Starting binder, a 90-residue minibinder: MSSLGKRYRFRVAEDEDGNVLDAVFRRISEDIAEVLFIYDDFVVRIVFNLKDPESVLEAFLYEMWRNHVIVGLDLERLEEVFEEGIRRLQ
Target, a bacterial antibiotic biosynthesis monooxygenase: MIVVTFELEAVPGQNQTYVNMVNRLQPMLQKMEGFISVECFQSTLHPAKVMSVTIWEDEAAVLRWRNLDPHLSAQKAGRDRIFHDYHVRVMTVLRDYGLHQRAEAPEDSLIGRH

Folding the sequences together gives this model.
Amino acid sequence: MIVVTFELEAVPGQNQTYVNMVNRLQPMLQKMEGFISVECFQSTLHPAKVMSVTIWEDEAAVLRWRNLDPHLSAQKAGRDRIFHDYHVRVMTVLRDYGLHQRAEAPEDSLIGRH
Amino acid sequence: MSSLGKRYRFRVAEDEDGNVLDAVFRRISEDIAEVLFIYDDFVVRIVFNLKDPESVLEAFLYEMWRNHVIVGLDLERLEEVFEEGIRRLQ
């Protein structure tokens, strides 16, 4: 399981544009093989910062996300000059558990839940 | 009257530095069209069937998203431009 985070520090209007764009893409993303989820977050300490968290089944799914059909691909010449400040992290998930998903939970996370 | 080969340009957005996002529509054949989304030197070309234009906007937004291109984009304006562009090609 791969998690990709995208951090954007916005000028006014760009945070909402990014969130709206991600929401618009949800139906298409749900059809992509290996896509699990995307969620957007606004930092409470730095309100100009937005982060998206995308979850993928494996690295092959992430590569598909970056290399979609050439008939739909952009010409990429000079793209570095267009980007605003952002930061991307690509992470492998070591353990995944929650209140109801206990298979990978550490033994001590059951305190008060017996 | 045929729109074949004619180019229809629309302004979609403008960023804070004065860079603009334009959409340029052209009919290539009876059923085939193209749209170019032009933002500075970032260009997305999408070829599509006029009888099935669905997902063209999502393909454009996906290209922006995966390339980390962020522009002050009004999605309602983008939709209006796309609908008008298709209408002009009919």

Every verdict on binding below comes from computed interface scores, and the structures are models too; nothing here is measured.

The site is a greasy patch with a charged rim. Target Tyr18, Met21, Leu25, Met28 and Leu29 line one helix, with target Trp65 and Leu68 nearby and Phe6, Leu8 and Thr54 on strands. Around them sit target Arg24, Arg66, Lys76, Arg79 and Arg81. In the starting model, the binder lays its first helix (Glu58 to Arg66) over the patch, with Trp65 reaching many of these residues. The loop after it (His68 to Leu73) meets target strands and loops, and Glu58 and Glu79 both form salt bridges with target Arg24.

## Design 1: Tyr62→Val, Glu63→Arg, His68→Leu

The parent is the starting binder. On its first helix, Tyr62 packs against target Met28, Met32, Trp65 and Leu68, and its side chain hydrogen-bonds to the backbone of target Trp65. Glu63 rests on target Leu72; His68, in the loop, touches target Phe6, Phe83 and Tyr86.

Log: triple swap vs parent -> worse, as predicted. The parent stands. The variant's modelled pose is too uncertain to give new contacts. Valine is much smaller than tyrosine, so lost packing at 62 may contribute, but the three swaps cannot be separated.

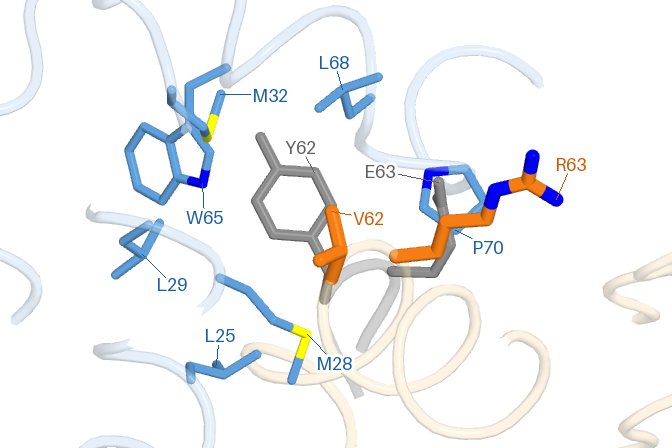
Figure 1. Tyr62→Val and Glu63→Arg, with old side chains gray, new ones orange and target residues, including Met28, Trp65 and Leu68, blue. Dashes in these pictures mark polar contacts in a single prediction; a bond that most other predictions lack is treated as absent in the text.

## Design 2: Trp65→Phe, Glu79→Gln

Binder Trp65 sits mid-patch, packed among target Tyr18, Met21, Leu25, Leu29, Thr54 and Trp65, and hydrogen-bonds to target Tyr18. Glu79, on the second helix, pairs with target Arg24.

The double variant's predicted affinity probably sinks below the parent's, and neither swap is kept. No reliable contacts can be read from the model. Phenylalanine cannot make tryptophan's hydrogen bond, and neutral glutamine cannot form a salt bridge; either loss could matter.

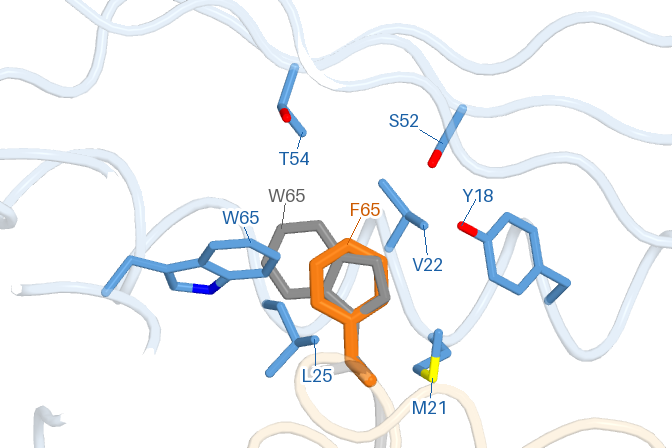
Figure 2. Trp65→Phe beside target Tyr18, Met21, Leu25 and Trp65.

## Design 3: Glu16→Arg, Leu61→Tyr

Glu16, in a loop, only grazes target Val11 and His84. Leu61, on the first helix, nestles against target Met21, Arg24 and Leu25.

Verdict: predicted to be an impaired binder; the parent is unchanged. The new pose is not trustworthy enough to interpret. Tyrosine is bulkier and more polar than leucine, which may suit this greasy contact less well, though Glu16→Arg could share the blame.

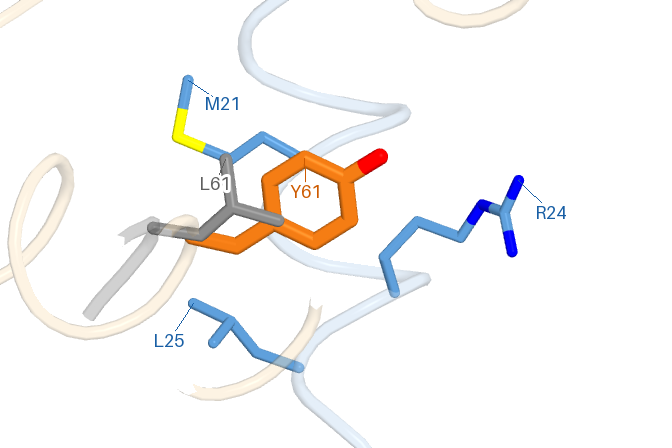
Figure 3. Leu61→Tyr beside target Met21, Arg24 and Leu25.

## Design 4: Arg45→Met

Arg45, on a binder strand, has only slight contact with target His71 and Ser73.

Log: Arg45→Met vs parent -> predicted worse. Arginine stays. The model offers no dependable placement for Met45, and the old contacts are too slight to explain the loss.

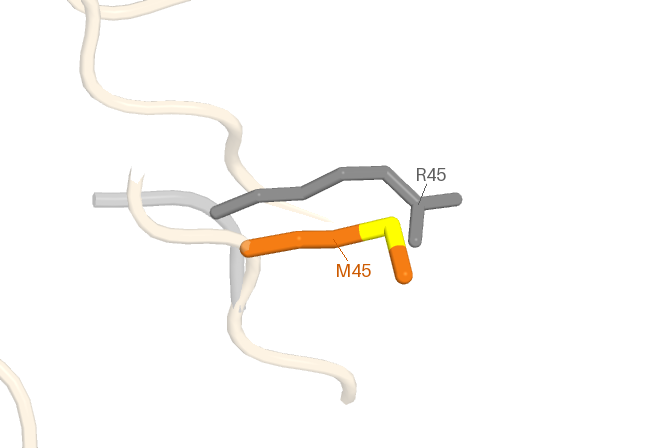
Figure 4. Arg45→Met, with no target residue close enough to be drawn.

## Design 5: Tyr39→Met, Arg66→Tyr

Tyr39, on a strand, packs on target Ile82. Binder Arg66, near the end of the first helix, hydrogen-bonds through its side chain to the backbone of target Arg66.

Predicted affinity probably falls below the parent's, so both swaps are dropped. The modelled interface is again too unsure to read, and with two changes at separate places the cause stays open.

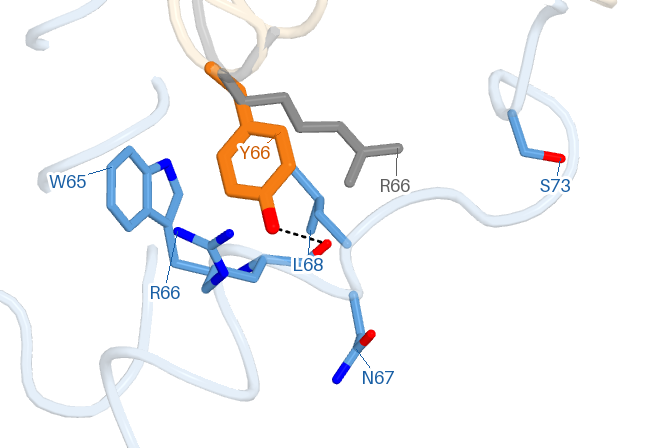
Figure 5. Arg66→Tyr beside target Trp65, Arg66, Asn67, Leu68 and Ser73.

## Design 6: Glu63→Tyr

Here Glu63 is swapped alone. In the parent it packs on target Leu72.

Verdict: an impaired binder, by prediction, and glutamate remains. Tyr63 has no confidently modelled contacts. Like the arginine in design 1, tyrosine removes a negative charge facing a target rich in arginine and lysine, which may be part of the cost.

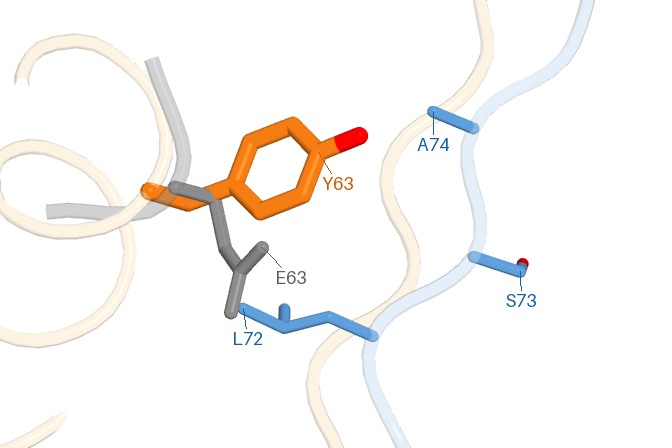
Figure 6. Glu63→Tyr beside target Leu72, Ser73 and Ala74.

## Design 7: Leu75→Lys

Leu75, on the second helix, packs on target Asn20, with target Arg24 in the neighbourhood.

Log: Leu75→Lys vs parent -> worse, in prediction. Leucine is retained. No firm contacts emerge for Lys75, but a positive charge near target Arg24 is probably unwelcome.

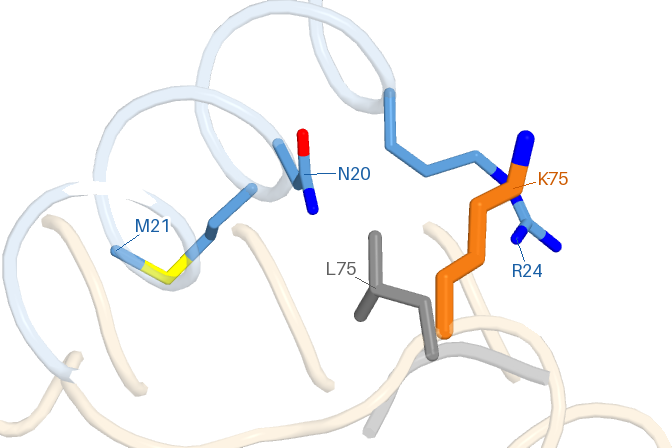
Figure 7. Leu75→Lys, the variant laid onto the earlier design's pose, beside target Asn20, Met21 and Arg24.

## Design 8: Tyr62→Met, Leu73→Val

Tyr62 has the packing and hydrogen bond described in design 1. Leu73, in the loop, hydrogen-bonds through its backbone to target Thr17.

The variant's predicted affinity probably rises above the parent's. Both swaps carry forward, making this the new parent. Met62 packs on target Leu25, Met28, Leu29 and Trp65, while binder Trp65 gains target Val22 and Val38. Val73 keeps only a light touch on Thr17. Methionine's long, nonpolar chain plausibly suits the patch, though the pair was not split.

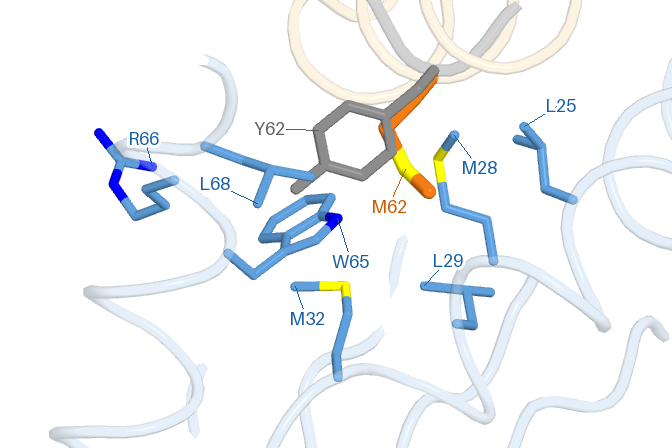
Figure 8. Tyr62→Met beside target Leu25, Met28, Leu29 and Trp65.

## Design 9: Glu63→Ala, Arg66→Val, Val69→Thr

In the new parent, Glu63 packs on target Ala74. Binder Arg66 lies against target Trp65 and Arg66, keeping its bond to the latter's backbone. Val69, in the loop, packs on target Ile82.

Verdict: a severely impaired binder, as predicted; all three swaps are discarded. The pose is too doubtful for contacts. Alanine and valine are much smaller than the residues they replace, so lost packing is one plausible cause.

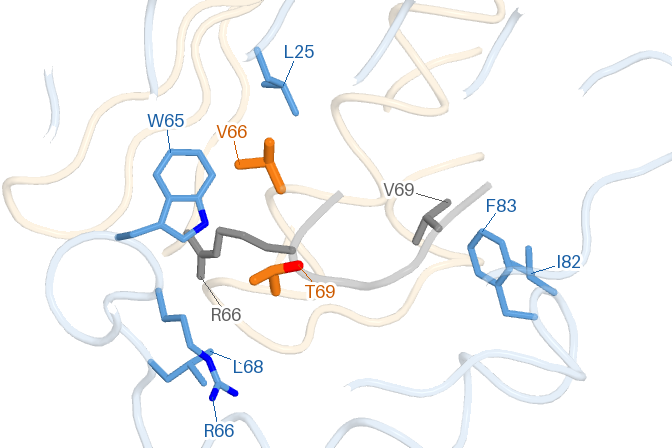
Figure 9. Arg66→Val and Val69→Thr beside target Trp65, Arg66, Leu68, Ile82 and Phe83.

## Design 10: Arg66→Ile, Glu79→Asp

The old Arg66 contacts are those just described. Glu79 packs on target Arg24 and forms a salt bridge with it.

Log: double swap vs parent -> better, by prediction. Ile66 and Asp79 join the parent. Ile66 packs on target Trp65, Arg66 and Leu68, Met62 also reaches target Leu68, and Asp79 keeps the salt bridge. A nonpolar side chain at 66 probably suits target Trp65 and Leu68, but its share of the gain is not isolated.

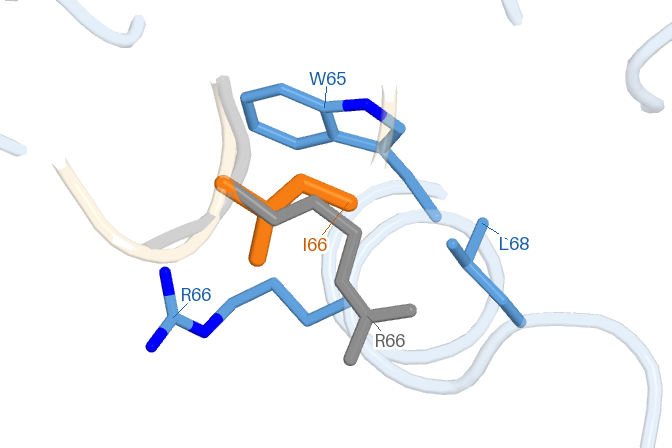
Figure 10. Arg66→Ile beside target Trp65, Arg66 and Leu68.

## Design 11: Ile70→Gln

Ile70, in the loop after the first helix, packs on target Tyr18 and Phe83.

Predicted affinity probably climbs above the parent's, and Gln70 is carried forward. It packs on target Leu8 and His84 instead, while Val69 picks up target Phe83. The polar side chain may suit this edge better, although these contacts alone do not prove it.

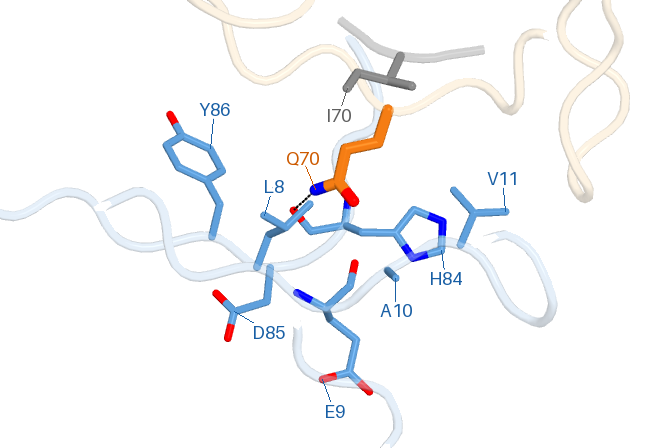
Figure 11. Ile70→Gln beside target Leu8, Glu9, His84 and Tyr86.

## Design 12: Ile32→Thr, Arg45→Met, Ala59→Val

Ile32, on a strand, has no steady target contact. Arg45 pairs backbone to backbone with target Gln75, and Ala59, on the first helix, packs on target Leu72.

Verdict: an improved binder, as predicted. All three swaps enter the parent. Val59 still packs on target Leu72, Thr32 still touches nothing steadily, and Met45 only brushes target Leu72, Ser73 and Ala74. His68 loses target Val88. These contacts do not explain the gain, nor why Met45 is acceptable here after losing alone in design 4.

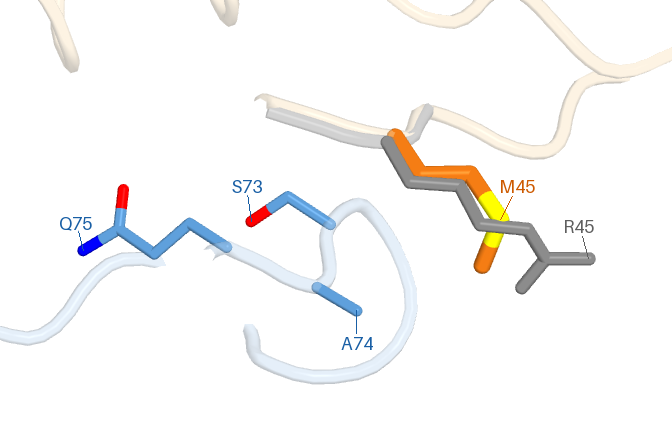
Figure 12. Arg45→Met beside target Ser73, Ala74 and Gln75.

## Design 13: Gln70→Leu

Gln70 now packs on target Leu8, and its side chain hydrogen-bonds to the backbone of target Glu9.

Log: Gln70→Leu vs parent -> worse, as predicted. Glutamine stays. Leu70 keeps target Leu8 and adds Phe83, but cannot make the side-chain hydrogen bond, a likely reason for the loss.

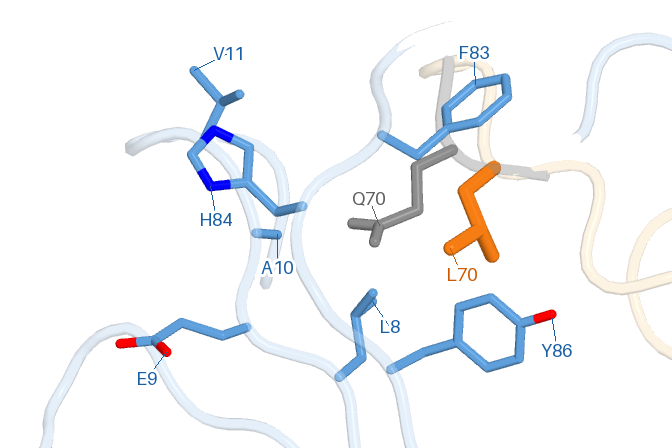
Figure 13. Gln70→Leu beside target Leu8, Glu9, Phe83 and His84.

## Design 14: Phe42→Trp, Asn67→Asp

Phe42, on a strand, skims target Lys76; Asn67, at the end of the first helix, skims target Phe83.

The variant's predicted affinity probably drops below the parent's, and neither swap is adopted. Yet Trp42 packs on target Lys76, and Asp67 forms a salt bridge with that same lysine. The added contacts do not account for the result.

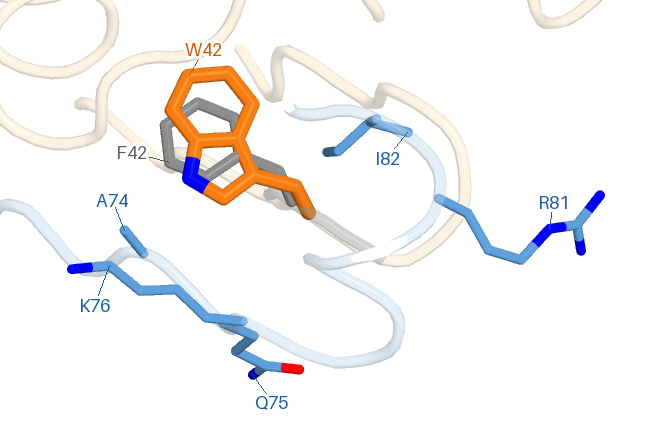
Figure 14. Phe42→Trp beside target Ala74, Gln75, Lys76, Arg81 and Ile82.

## Design 15: Asp17→Tyr, Phe42→Trp

Asp17, in a loop, has no steady target contact, and Phe42 is as before.

Verdict: an equivalent binder, by prediction, so the parent is kept. Tyr17 lightly meets target His84, and Trp42 packs on target Arg79. Glu16 gains a hydrogen bond to target His84, while Gln70 trades its bond to the backbone of target Glu9 for one to that of His84. Gains and losses may roughly cancel.

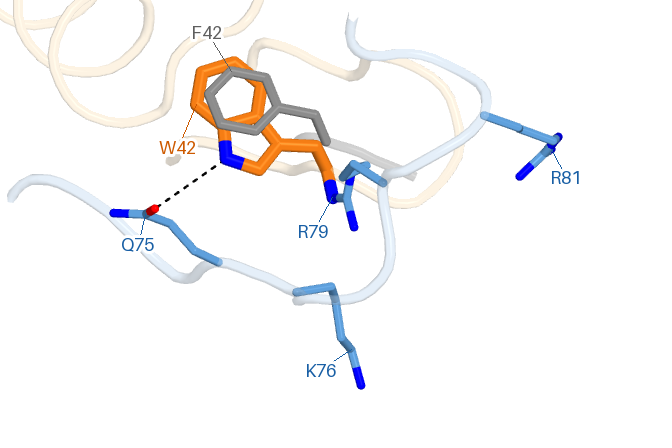
Figure 15. Phe42→Trp beside target Gln75, Lys76, Arg79 and Arg81.

## Design 16: Asp17→Tyr, Asn67→Asp

Both old residues are as described: Asp17 free of steady contact, Asn67 lightly against target Phe83.

Log: double swap vs parent -> much worse, in prediction. Neither is kept. Tyr17 still finds no steady partner. Asp67 forms a salt bridge with target Arg81 and hydrogen-bonds to the backbone of target Ile82; binder Asp41 gains a salt bridge with target Arg79, and Phe42 packs on target Asp80. On contacts alone this looks richer, so the large drop is unexplained.

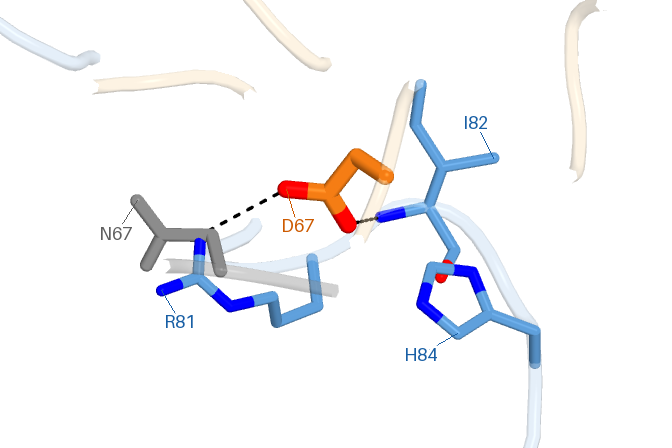
Figure 16. Asn67→Asp, the old binder laid onto the new pose, beside target Arg81, Ile82 and His84.

## The best design

The overall best is design 12, predicted to be far better than the starting binder. It carries Thr32, Met45, Val59, Met62, Ile66, Gln70, Val73 and Asp79.

Final binder: MSSLGKRYRFRVAEDEDGNVLDAVFRRISEDTAEVLFIYDDFVVMIVFNLKDPESVLEVFLMEMWINHVQVGVDLERLDEVFEEGIRRLQ

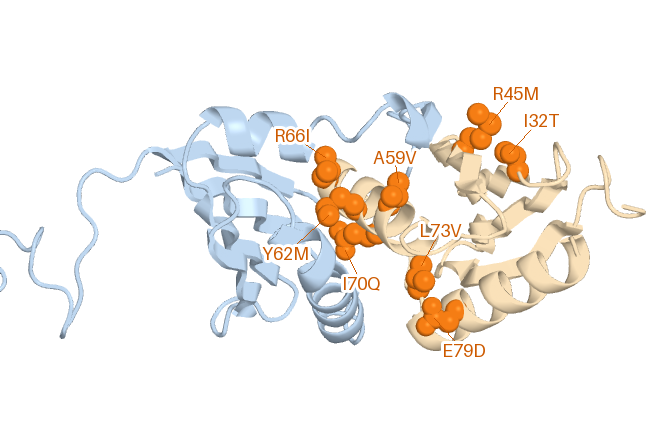
Figure 17. The whole final complex, target pale blue and binder pale orange, with side chains that differ from the start as orange spheres.

## What this target wants

The predictions favor a first helix that fills the greasy patch. Trp65 is its centre, packing widely and bonding to target Tyr18; the one design that replaced it lost, alongside another swap. Leucine at 61 and a long nonpolar chain such as methionine at 62 look suitable. Isoleucine at 66 sits in a winning pair, whereas valine and tyrosine there appeared only in losing combinations.

Around the patch, acids at 58 and 79 answer target Arg24, and leucine at 75 is favored over lysine. Position 63 seems best left as glutamate: tyrosine lost alone, arginine and alanine in company. Position 70 gives the clearest lesson, since glutamine beat isoleucine and then leucine, each as a single swap.

Aspartate at 67 is best avoided, with some doubt: both designs carrying it lost despite new salt bridges, while its partner swaps together came out level. Extra contacts, then, do not guarantee a better prediction.